# Designing a nanobody against the Fe2+/Zn2+ uptake regulation protein

Target, Fe2+/Zn2+ uptake regulation protein: MWNVDEVLEKLKAKGYKLTSQRRAIIERLCGRKDHPTAEQLYNELKKDYPTISFATIYSTVQLLAELGYLQILTIDDKKSHFDPTPDMHAHFLCQGCGKLEDIEIIPEEAEKLKSLCAHRARIIEVFIYGLCPECDKG

Starting nanobody, numbered sequentially along the chain: QVKLEESGGGLVQAGGSLRLSCAASGSISGINIMGWFRQAPGKEREFVADILLSRDSAYYADSVKGRFTIYRDNYKNTVYLQMNSLKPEDTAVYYCNAIDEDSEEEYWGQGTQVTVSS

Backbone model:
């Protein structure tokens, strides 16, 4: 779990301007486990930040992803989801109902995945596609 | 004061193309984001695409990625939405939107109807 103040200090040190809207996006993402979309963030933030834009949300999310604080999940080809949990874990997408769940990868499994690549990996994404129990009724 | 004027809407068959234009005029020097939203009858207004003018960085709703392209004129404050491979579900009133993030001012056009027949 990243610390909001630490993220903000790193951004300032790299010369990025921290508008109230960009700070609000970063704060709203911290600790999220529900894999929000840009539309969800927009609707949540619009109440307090009437001029929030999708461009500002996407540019802020991309910055966090470049710095390693967030993954932009492409597992759901209908919508991009944001995962601010930097620790490696897998994601499951039910192809029947669209349910998106986190699946824990324990440290031993994570080290095995890293060892598959002779190069130093920056990002490892594990996507699992299938049917949840409700959709797998035969 | 900022005025947004949309044009280019109309009726088109599925699979066809349209190009929307939005011209901004007035006190436009602070506008840093321009884009498009749409609203179908009985539905909430939804994001389509916008562009961060300082970098020409375009962002798209997932439902239009690969089919729609937003871009601007280099020396006019006009933004275009090229809509290709149109589907009946793209039928909506399309609204131009402009934002000055520093002053927290937002502007909307009157909307232009796009109708895609099957």
């Amino acid at each position: 779990m990243w610390n909001v103040d630490e993220v903000l200090e790193k951004l300032k040190a790299k010369g990025y301007k921290l508008t109230s809207q960009r700070r609000a996006i970063i704060e709203r993402l911290c600790g999220r486990k529900d894999h929000p979309t840009a539309e969800q963030l927009y609707n949540e933030l619009k109440k307090d930040y009437p001029t929030i834009s999708f461009a500002t949300i996407y540019s802020t999310v991309q910055l966090l992803a470049e710095l390693g604080y967030l993954q932009i999940l492409t597992i759901d080809d209908k919508k991009s989801h944001f995962d601010p949990t930097p620790d490696m874990h897998a994601h499951f997408l039910c192809q029947g109902c669209g349910k998106l769940e986190d699946i824990e990868i324990i440290p031993e499994e994570a080290e095995k995945l890293k060892s598959l690549c002779a190069h130093r990996a920056r990002i490892i994404e594990v996507f699992i596609y299938g049917l949840c129990p409700e959709c797998d009724k035969g | 004061q900022v005025k947004l004027e949309e044009s280019g809407g109309g009726l088109v068959q599925a699979g066809g193309s349209l190009r929307l234009s939005c011209a901004a005029s007035g006190s436009i020097s602070g506008i840093n984001i321009m884009g498009w939203f749409r609203q179908a009858p009985g539905k909430e207004r939804e994001f389509v695409a916008d562009i961060l003018l300082s970098r020409d960085s375009a962002y798209y709703a997932d439902s239009v990625k690969g089919r729609f392209t937003i871009y601007r004129d280099n020396y006019k404050n006009t933004v275009y939405l090229q809509m290709n491979s149109l589907k009946p579900e793209d039928t909506a009133v399309y609204y131009c939107n402009a934002i000055d993030e520093d002053s927290e001012e937002e502007y909307w056009g009157q909307g232009t109807q796009v109708t895609v027949s099957s």

All structures and effects described here are computed predictions of the binding interface, not measurements.

## Charge and shape across the loops

What does N32D do in the binder's CDR1? The predicted effect is positive. Asn32 had no lasting contact, whereas Asp32 forms a salt bridge with the target's Lys17, a natural partner for a carboxylate. The binder's Asp50 and Glu101 also gain hydrogen bonds, to the target's Phe54 and Gln21 respectively. This candidate becomes the working design.

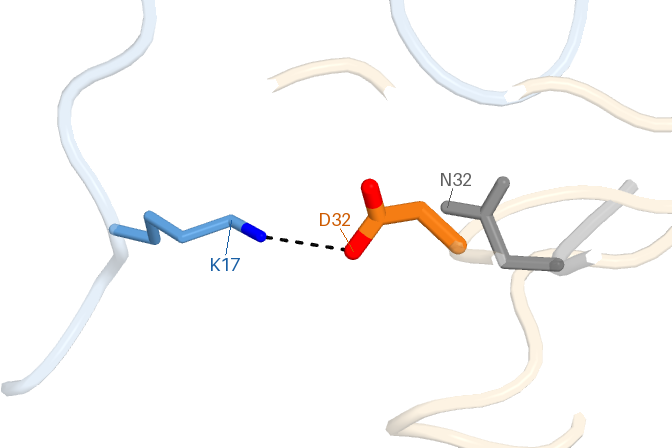
N32D beside Lys17, with the old side chain in gray, the new one in orange and target residues in blue. These views use one predicted model apiece and draw its polar contacts as dashes; only those that persist from model to model count as bonds in the text.

How does I33V/R55L, spanning CDR1 and CDR2, compare? It is predicted to bind better. The smaller Val33 keeps the target's Ser53 but lets go of Ala55, while Leu55 gives up arginine's contact with the target's Tyr16 and only grazes Ser59. Gains appear elsewhere: the binder's Tyr59 hydrogen-bonds to the target's Glu39, and its Glu101 meets the target's Thr19, although its Asp62 now sits near the like-charged Glu39. Neither mutation can be credited alone, and both are carried forward.

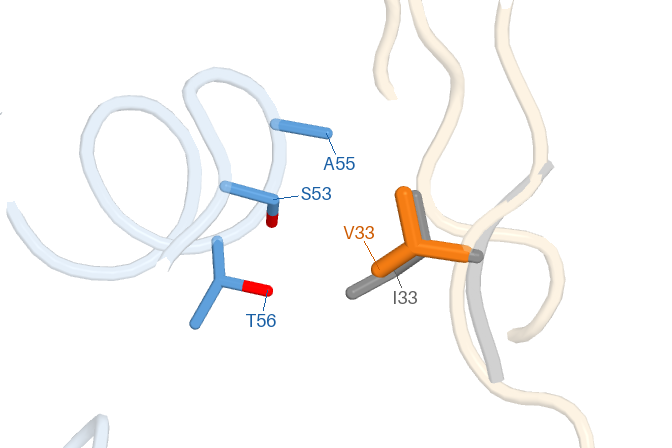
I33V with the target's Ser53, Ala55 and Thr56.

What follows from L55F/E101Y, in CDR2 and CDR3? The predicted effect is strongly negative, and no reliable pose emerges. The binder's Glu101 had touched the target's Thr19, Gln21 and Thr56, hydrogen-bonding to the last two. A bulky ring may not fit that polar site, but Phe55 could also be responsible.

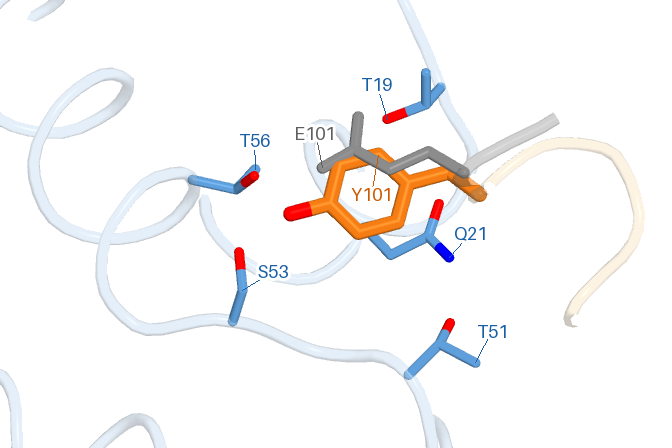
E101Y laid onto the earlier pose, with the target's Thr19, Gln21, Thr51, Ser53 and Thr56.

And L52I/E106D, in the same two loops? This candidate is predicted to bind much worse and cannot be placed with confidence. The binder's Leu52 had only brushed the target's Arg22, Ala55, Thr56 and Ser59, and its Glu106 had skimmed Thr51. Such faint contacts do not explain so large a loss.

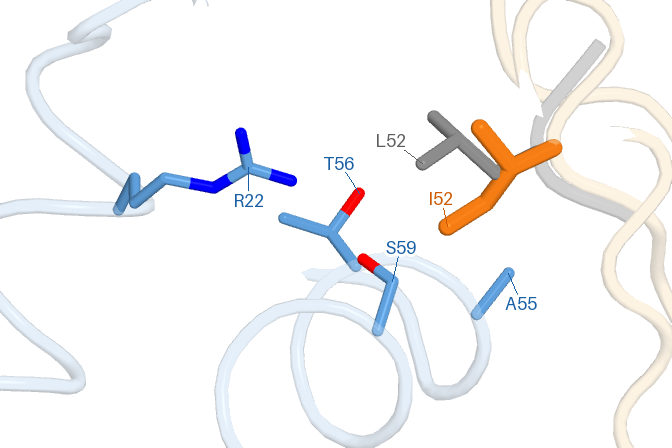
L52I laid onto the earlier pose, with the target's Arg22, Ala55, Thr56 and Ser59.

Back in CDR1, what is the effect of D32H? It is predicted to be strongly negative. Histidine lacks the negative charge that paired with the target's Lys17 and finds no stable partner. The binder's Asp50 also stops packing against the target's Phe54, and its Glu101 leaves Thr19, suggesting that the salt bridge helps seat the other loops.

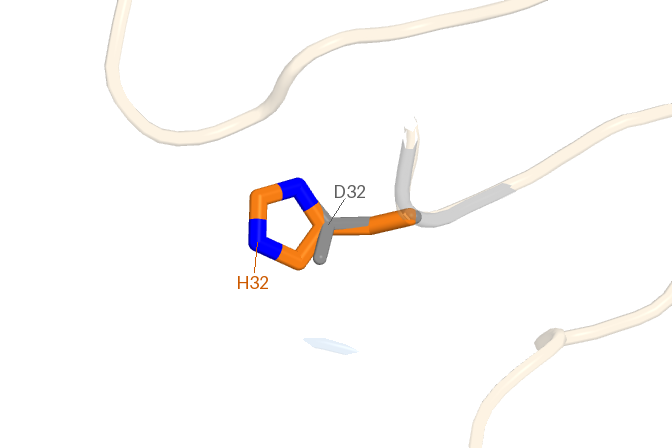
D32H, with the old binder laid onto the new pose and no target residue near enough to draw.

## CDR2 and the helix facing it

How does I28T/L52Y, in CDR1 and CDR2, fare? The candidate is predicted to bind better. Position 28 makes no lasting contact before or after, but Tyr52 rests against the target's Ala55, Thr56 and Ser59, which leucine hardly reached. The binder's Val33 also picks up the target's Ala55, and its Ser57 picks up Ser59. A broad ring covering these small helix residues is the likely reason, though it is not tested alone. Both mutations enter the working design.

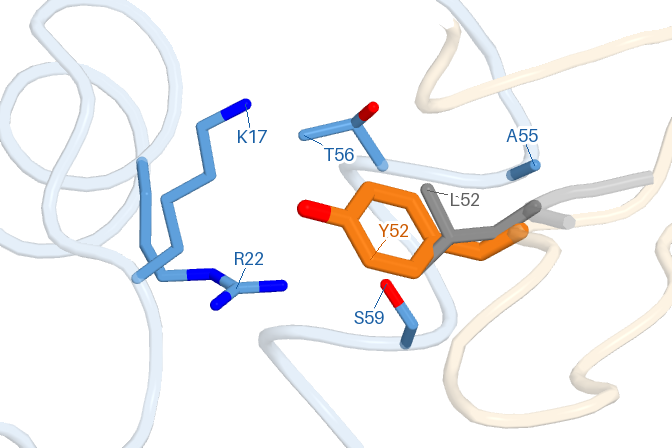
L52Y with the target's Lys17, Arg22, Ala55, Thr56 and Ser59.

What about L55I/Y59N, both in CDR2? The predicted effect is strongly negative. In the working design, Leu55 now lies against the target's Tyr16, whereas Ile55 only skims Ser59. The binder's Tyr59 had covered the target's Ala38, Phe54 and Tyr58 and hydrogen-bonded to Glu39, but the shorter Asn59 retains just the two aromatics. The binder's Ser57 also loses its packing on the target's Ser59. Either mutation could account for the decline.

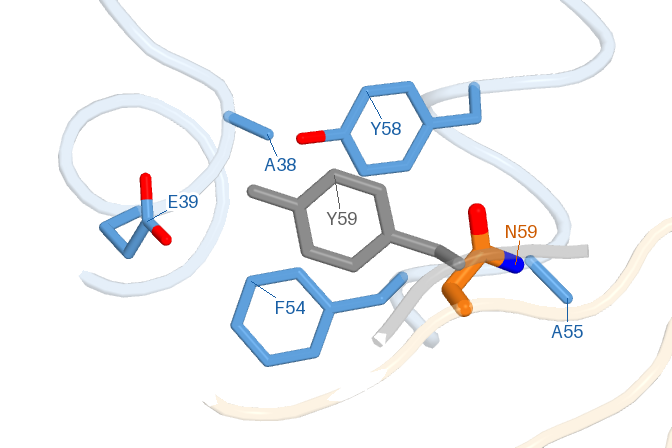
Y59N with the target's Ala38, Glu39, Phe54, Ala55 and Tyr58.

What happens with another CDR2 pair, D50G/L55I? Predicted binding is much worse, and the nanobody adopts a different pose. The binder's Asp50 had packed against the target's Phe54 and Ala55 and hydrogen-bonded to the backbone of both. Glycine has no side chain to do this. Ile55 still reaches the target's Tyr16, which points toward the loss of Asp50, although isoleucine is not cleared.

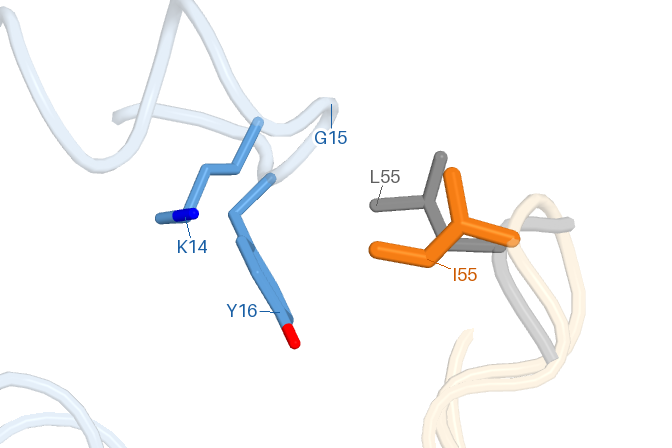
L55I, with the old binder laid onto the new pose, near the target's Lys14, Gly15 and Tyr16.

## CDR1 and the polar contacts

What does G30A do in CDR1? The predicted effect is about neutral. Neither glycine nor alanine holds a contact with the target, so the added methyl group seems to have little to act on. The working design keeps Gly30.

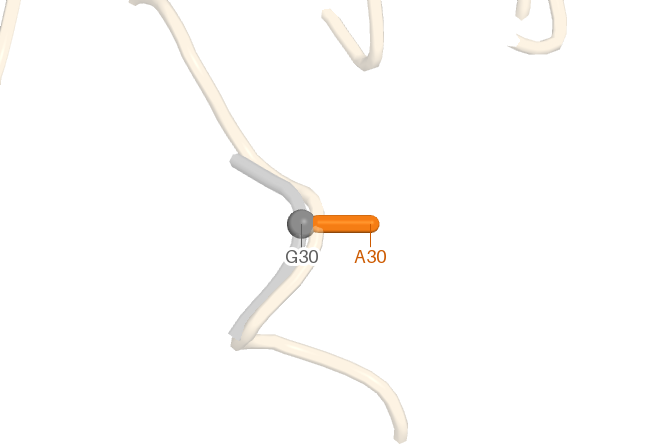
G30A, with no target residue near enough to draw.

How does D32R/S57N, in CDR1 and CDR2, compare? It is predicted to bind worse. Arg32 replaces the salt bridge with a positive charge near the target's positive Lys17. Asn57 still touches the target's Ser59 but loses serine's hydrogen bond to Gln62. The binder's Glu101 also gives up its bond to the target's Gln21 and its packing on Thr56. A new hydrogen bond from the binder's Tyr52 to the target's Arg22 apparently does not compensate.

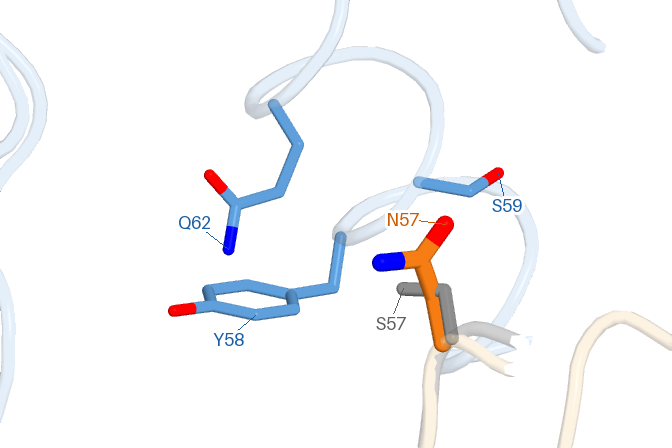
S57N with the target's Tyr58, Ser59 and Gln62.

What comes of D32N/E104D, in CDR1 and CDR3? The predicted effect is strongly negative. Neutral Asn32 no longer holds the target's Lys17. The shorter Asp104 trades glutamate's hydrogen bond to the target's Ser20 for a bond and packing with Thr51, and the binder's Tyr52 again bonds to the target's Arg22. The lost salt bridge fits the other results at position 32, but Asp104 may contribute.

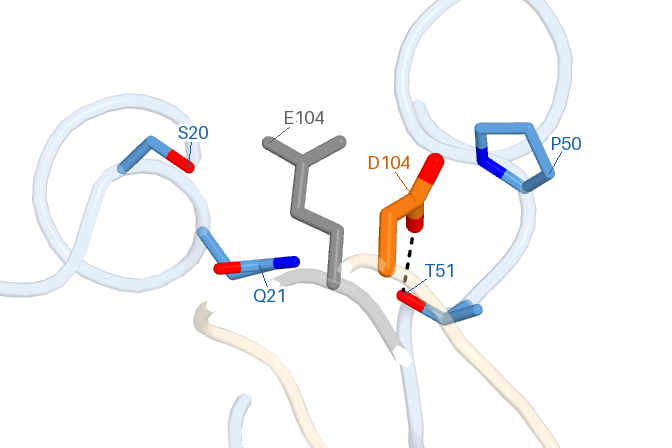
E104D with the target's Ser20, Gln21, Pro50 and Thr51.

## The CDR2 tyrosines and the CDR3 edge

How does Y59P/E104L, in CDR2 and CDR3, fare? This candidate is predicted to bind much worse, with no dependable pose. Neither new side chain can form the hydrogen bonds that the binder's Tyr59 made to the target's Glu39 and its Glu104 made to Ser20.

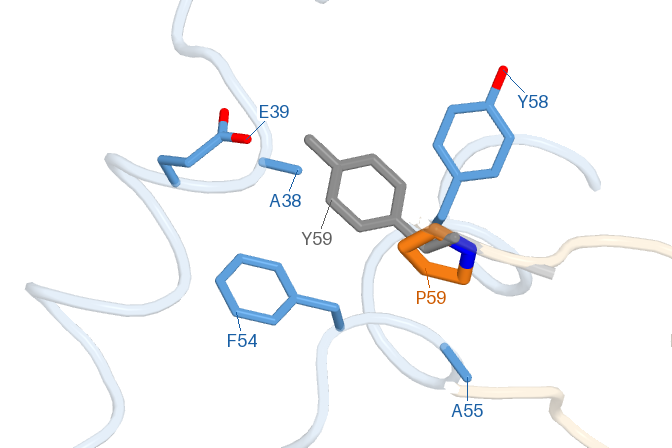
Y59P laid onto the earlier pose, with the target's Ala38, Glu39, Phe54, Ala55 and Tyr58.

And Y59P by itself? The predicted effect is negative, though less severely so. Pro59 touches the target's Phe54, Ala55 and Tyr58 but reaches neither Ala38 nor Glu39, and the binder's Asp50 loses its bond to the backbone of Phe54. Tyrosine's length and hydroxyl therefore seem useful, and the comparison suggests that E104L added to the previous loss.

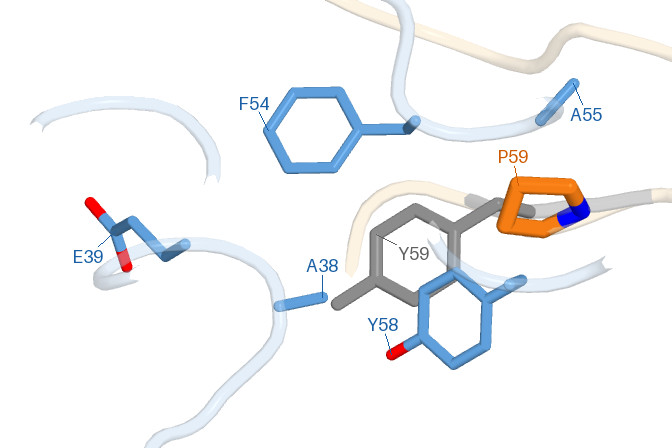
Y59P with the target's Ala38, Glu39, Phe54, Ala55 and Tyr58.

What does D32N/Y52L, which restores two starting residues, do? Predicted binding becomes much worse. Asn32 drops the bridge to the target's Lys17, and Leu52 merely grazes Ala55 and Ser59, where tyrosine had packed along with Thr56. The binder's Leu55 comes off the target's Tyr16, and its Ser57 off Ser59 and Gln62. Tyr52 may help hold CDR2 in place, but the two mutations cannot be separated here.

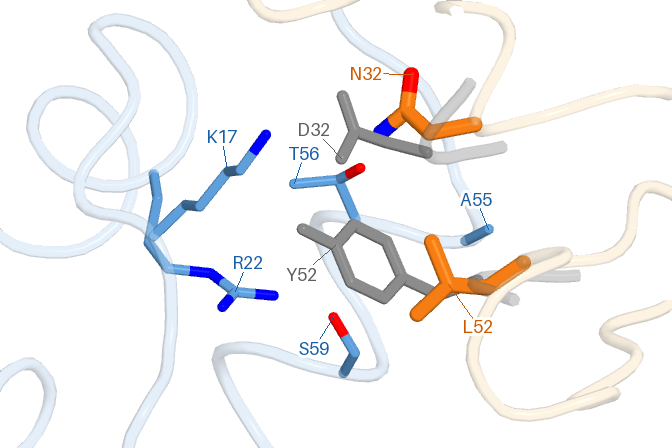
Y52L and D32N with the target's Lys17, Arg22, Ala55, Thr56 and Ser59.

What is the result of Y59L/E104D, in CDR2 and CDR3? The predicted effect is strongly negative, and the pose is too uncertain to read. Leu59 lacks the hydroxyl that bonded to the target's Glu39, and Asp104 may again fall short of the target's Ser20. Both explanations are plausible, but neither is isolated.

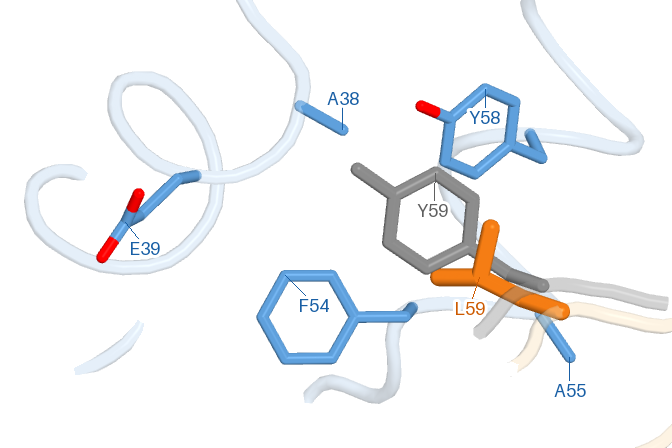
Y59L with the target's Ala38, Glu39, Phe54, Ala55 and Tyr58.

## What the target wants from a binder

The best design carries I28T/N32D/I33V/L52Y/R55L. It is predicted to bind much better than the starting nanobody, with moderate confidence in the modelled interface.

Its sequence: QVKLEESGGGLVQAGGSLRLSCAASGSTSGIDVMGWFRQAPGKEREFVADIYLSLDSAYYADSVKGRFTIYRDNYKNTVYLQMNSLKPEDTAVYYCNAIDEDSEEEYWGQGTQVTVSS

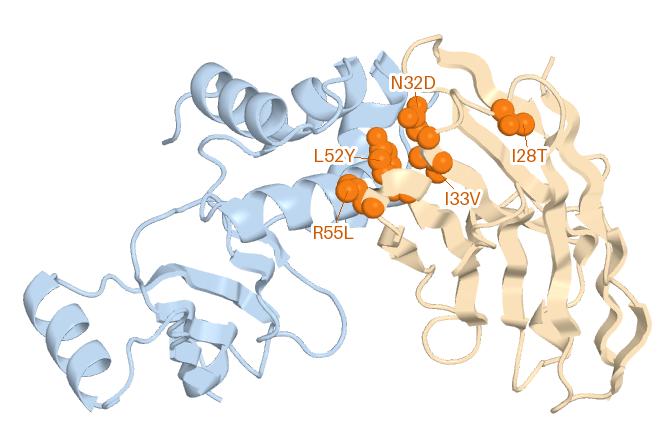
The final complex, with the target in pale blue, the binder in pale orange and side chains that differ from the start as orange spheres.

The predictions most clearly favor a negative charge at binder position 32, opposite the target's Lys17, which the binder's Asp102 also pairs with. They also favor tyrosine at binder position 59, long enough to cover the target's Ala38, Phe54 and Tyr58 while bonding to Glu39.

The other preferences rest on paired mutations and are less certain. Along the target's helix, the predictions favor a binder with Asp50 bonding to the backbone of Phe54 and Ala55, a broad Tyr52 over Ala55, Thr56 and Ser59, and a small, polar Ser57 beside Gln62. The binder's Val33 and Leu55 supply nonpolar contacts to the target's Ser53 and Ala55, and to Tyr16, respectively. In CDR3, long polar side chains appear to suit the site, with Glu101 reaching the target's Thr19, Gln21 and Thr56, and Glu104 reaching Ser20.

The predictions argue against neutral or positive residues at binder position 32 and, more tentatively, against shrinking Asp50 or either tyrosine, or replacing those two glutamates with bulky, nonpolar or shorter side chains.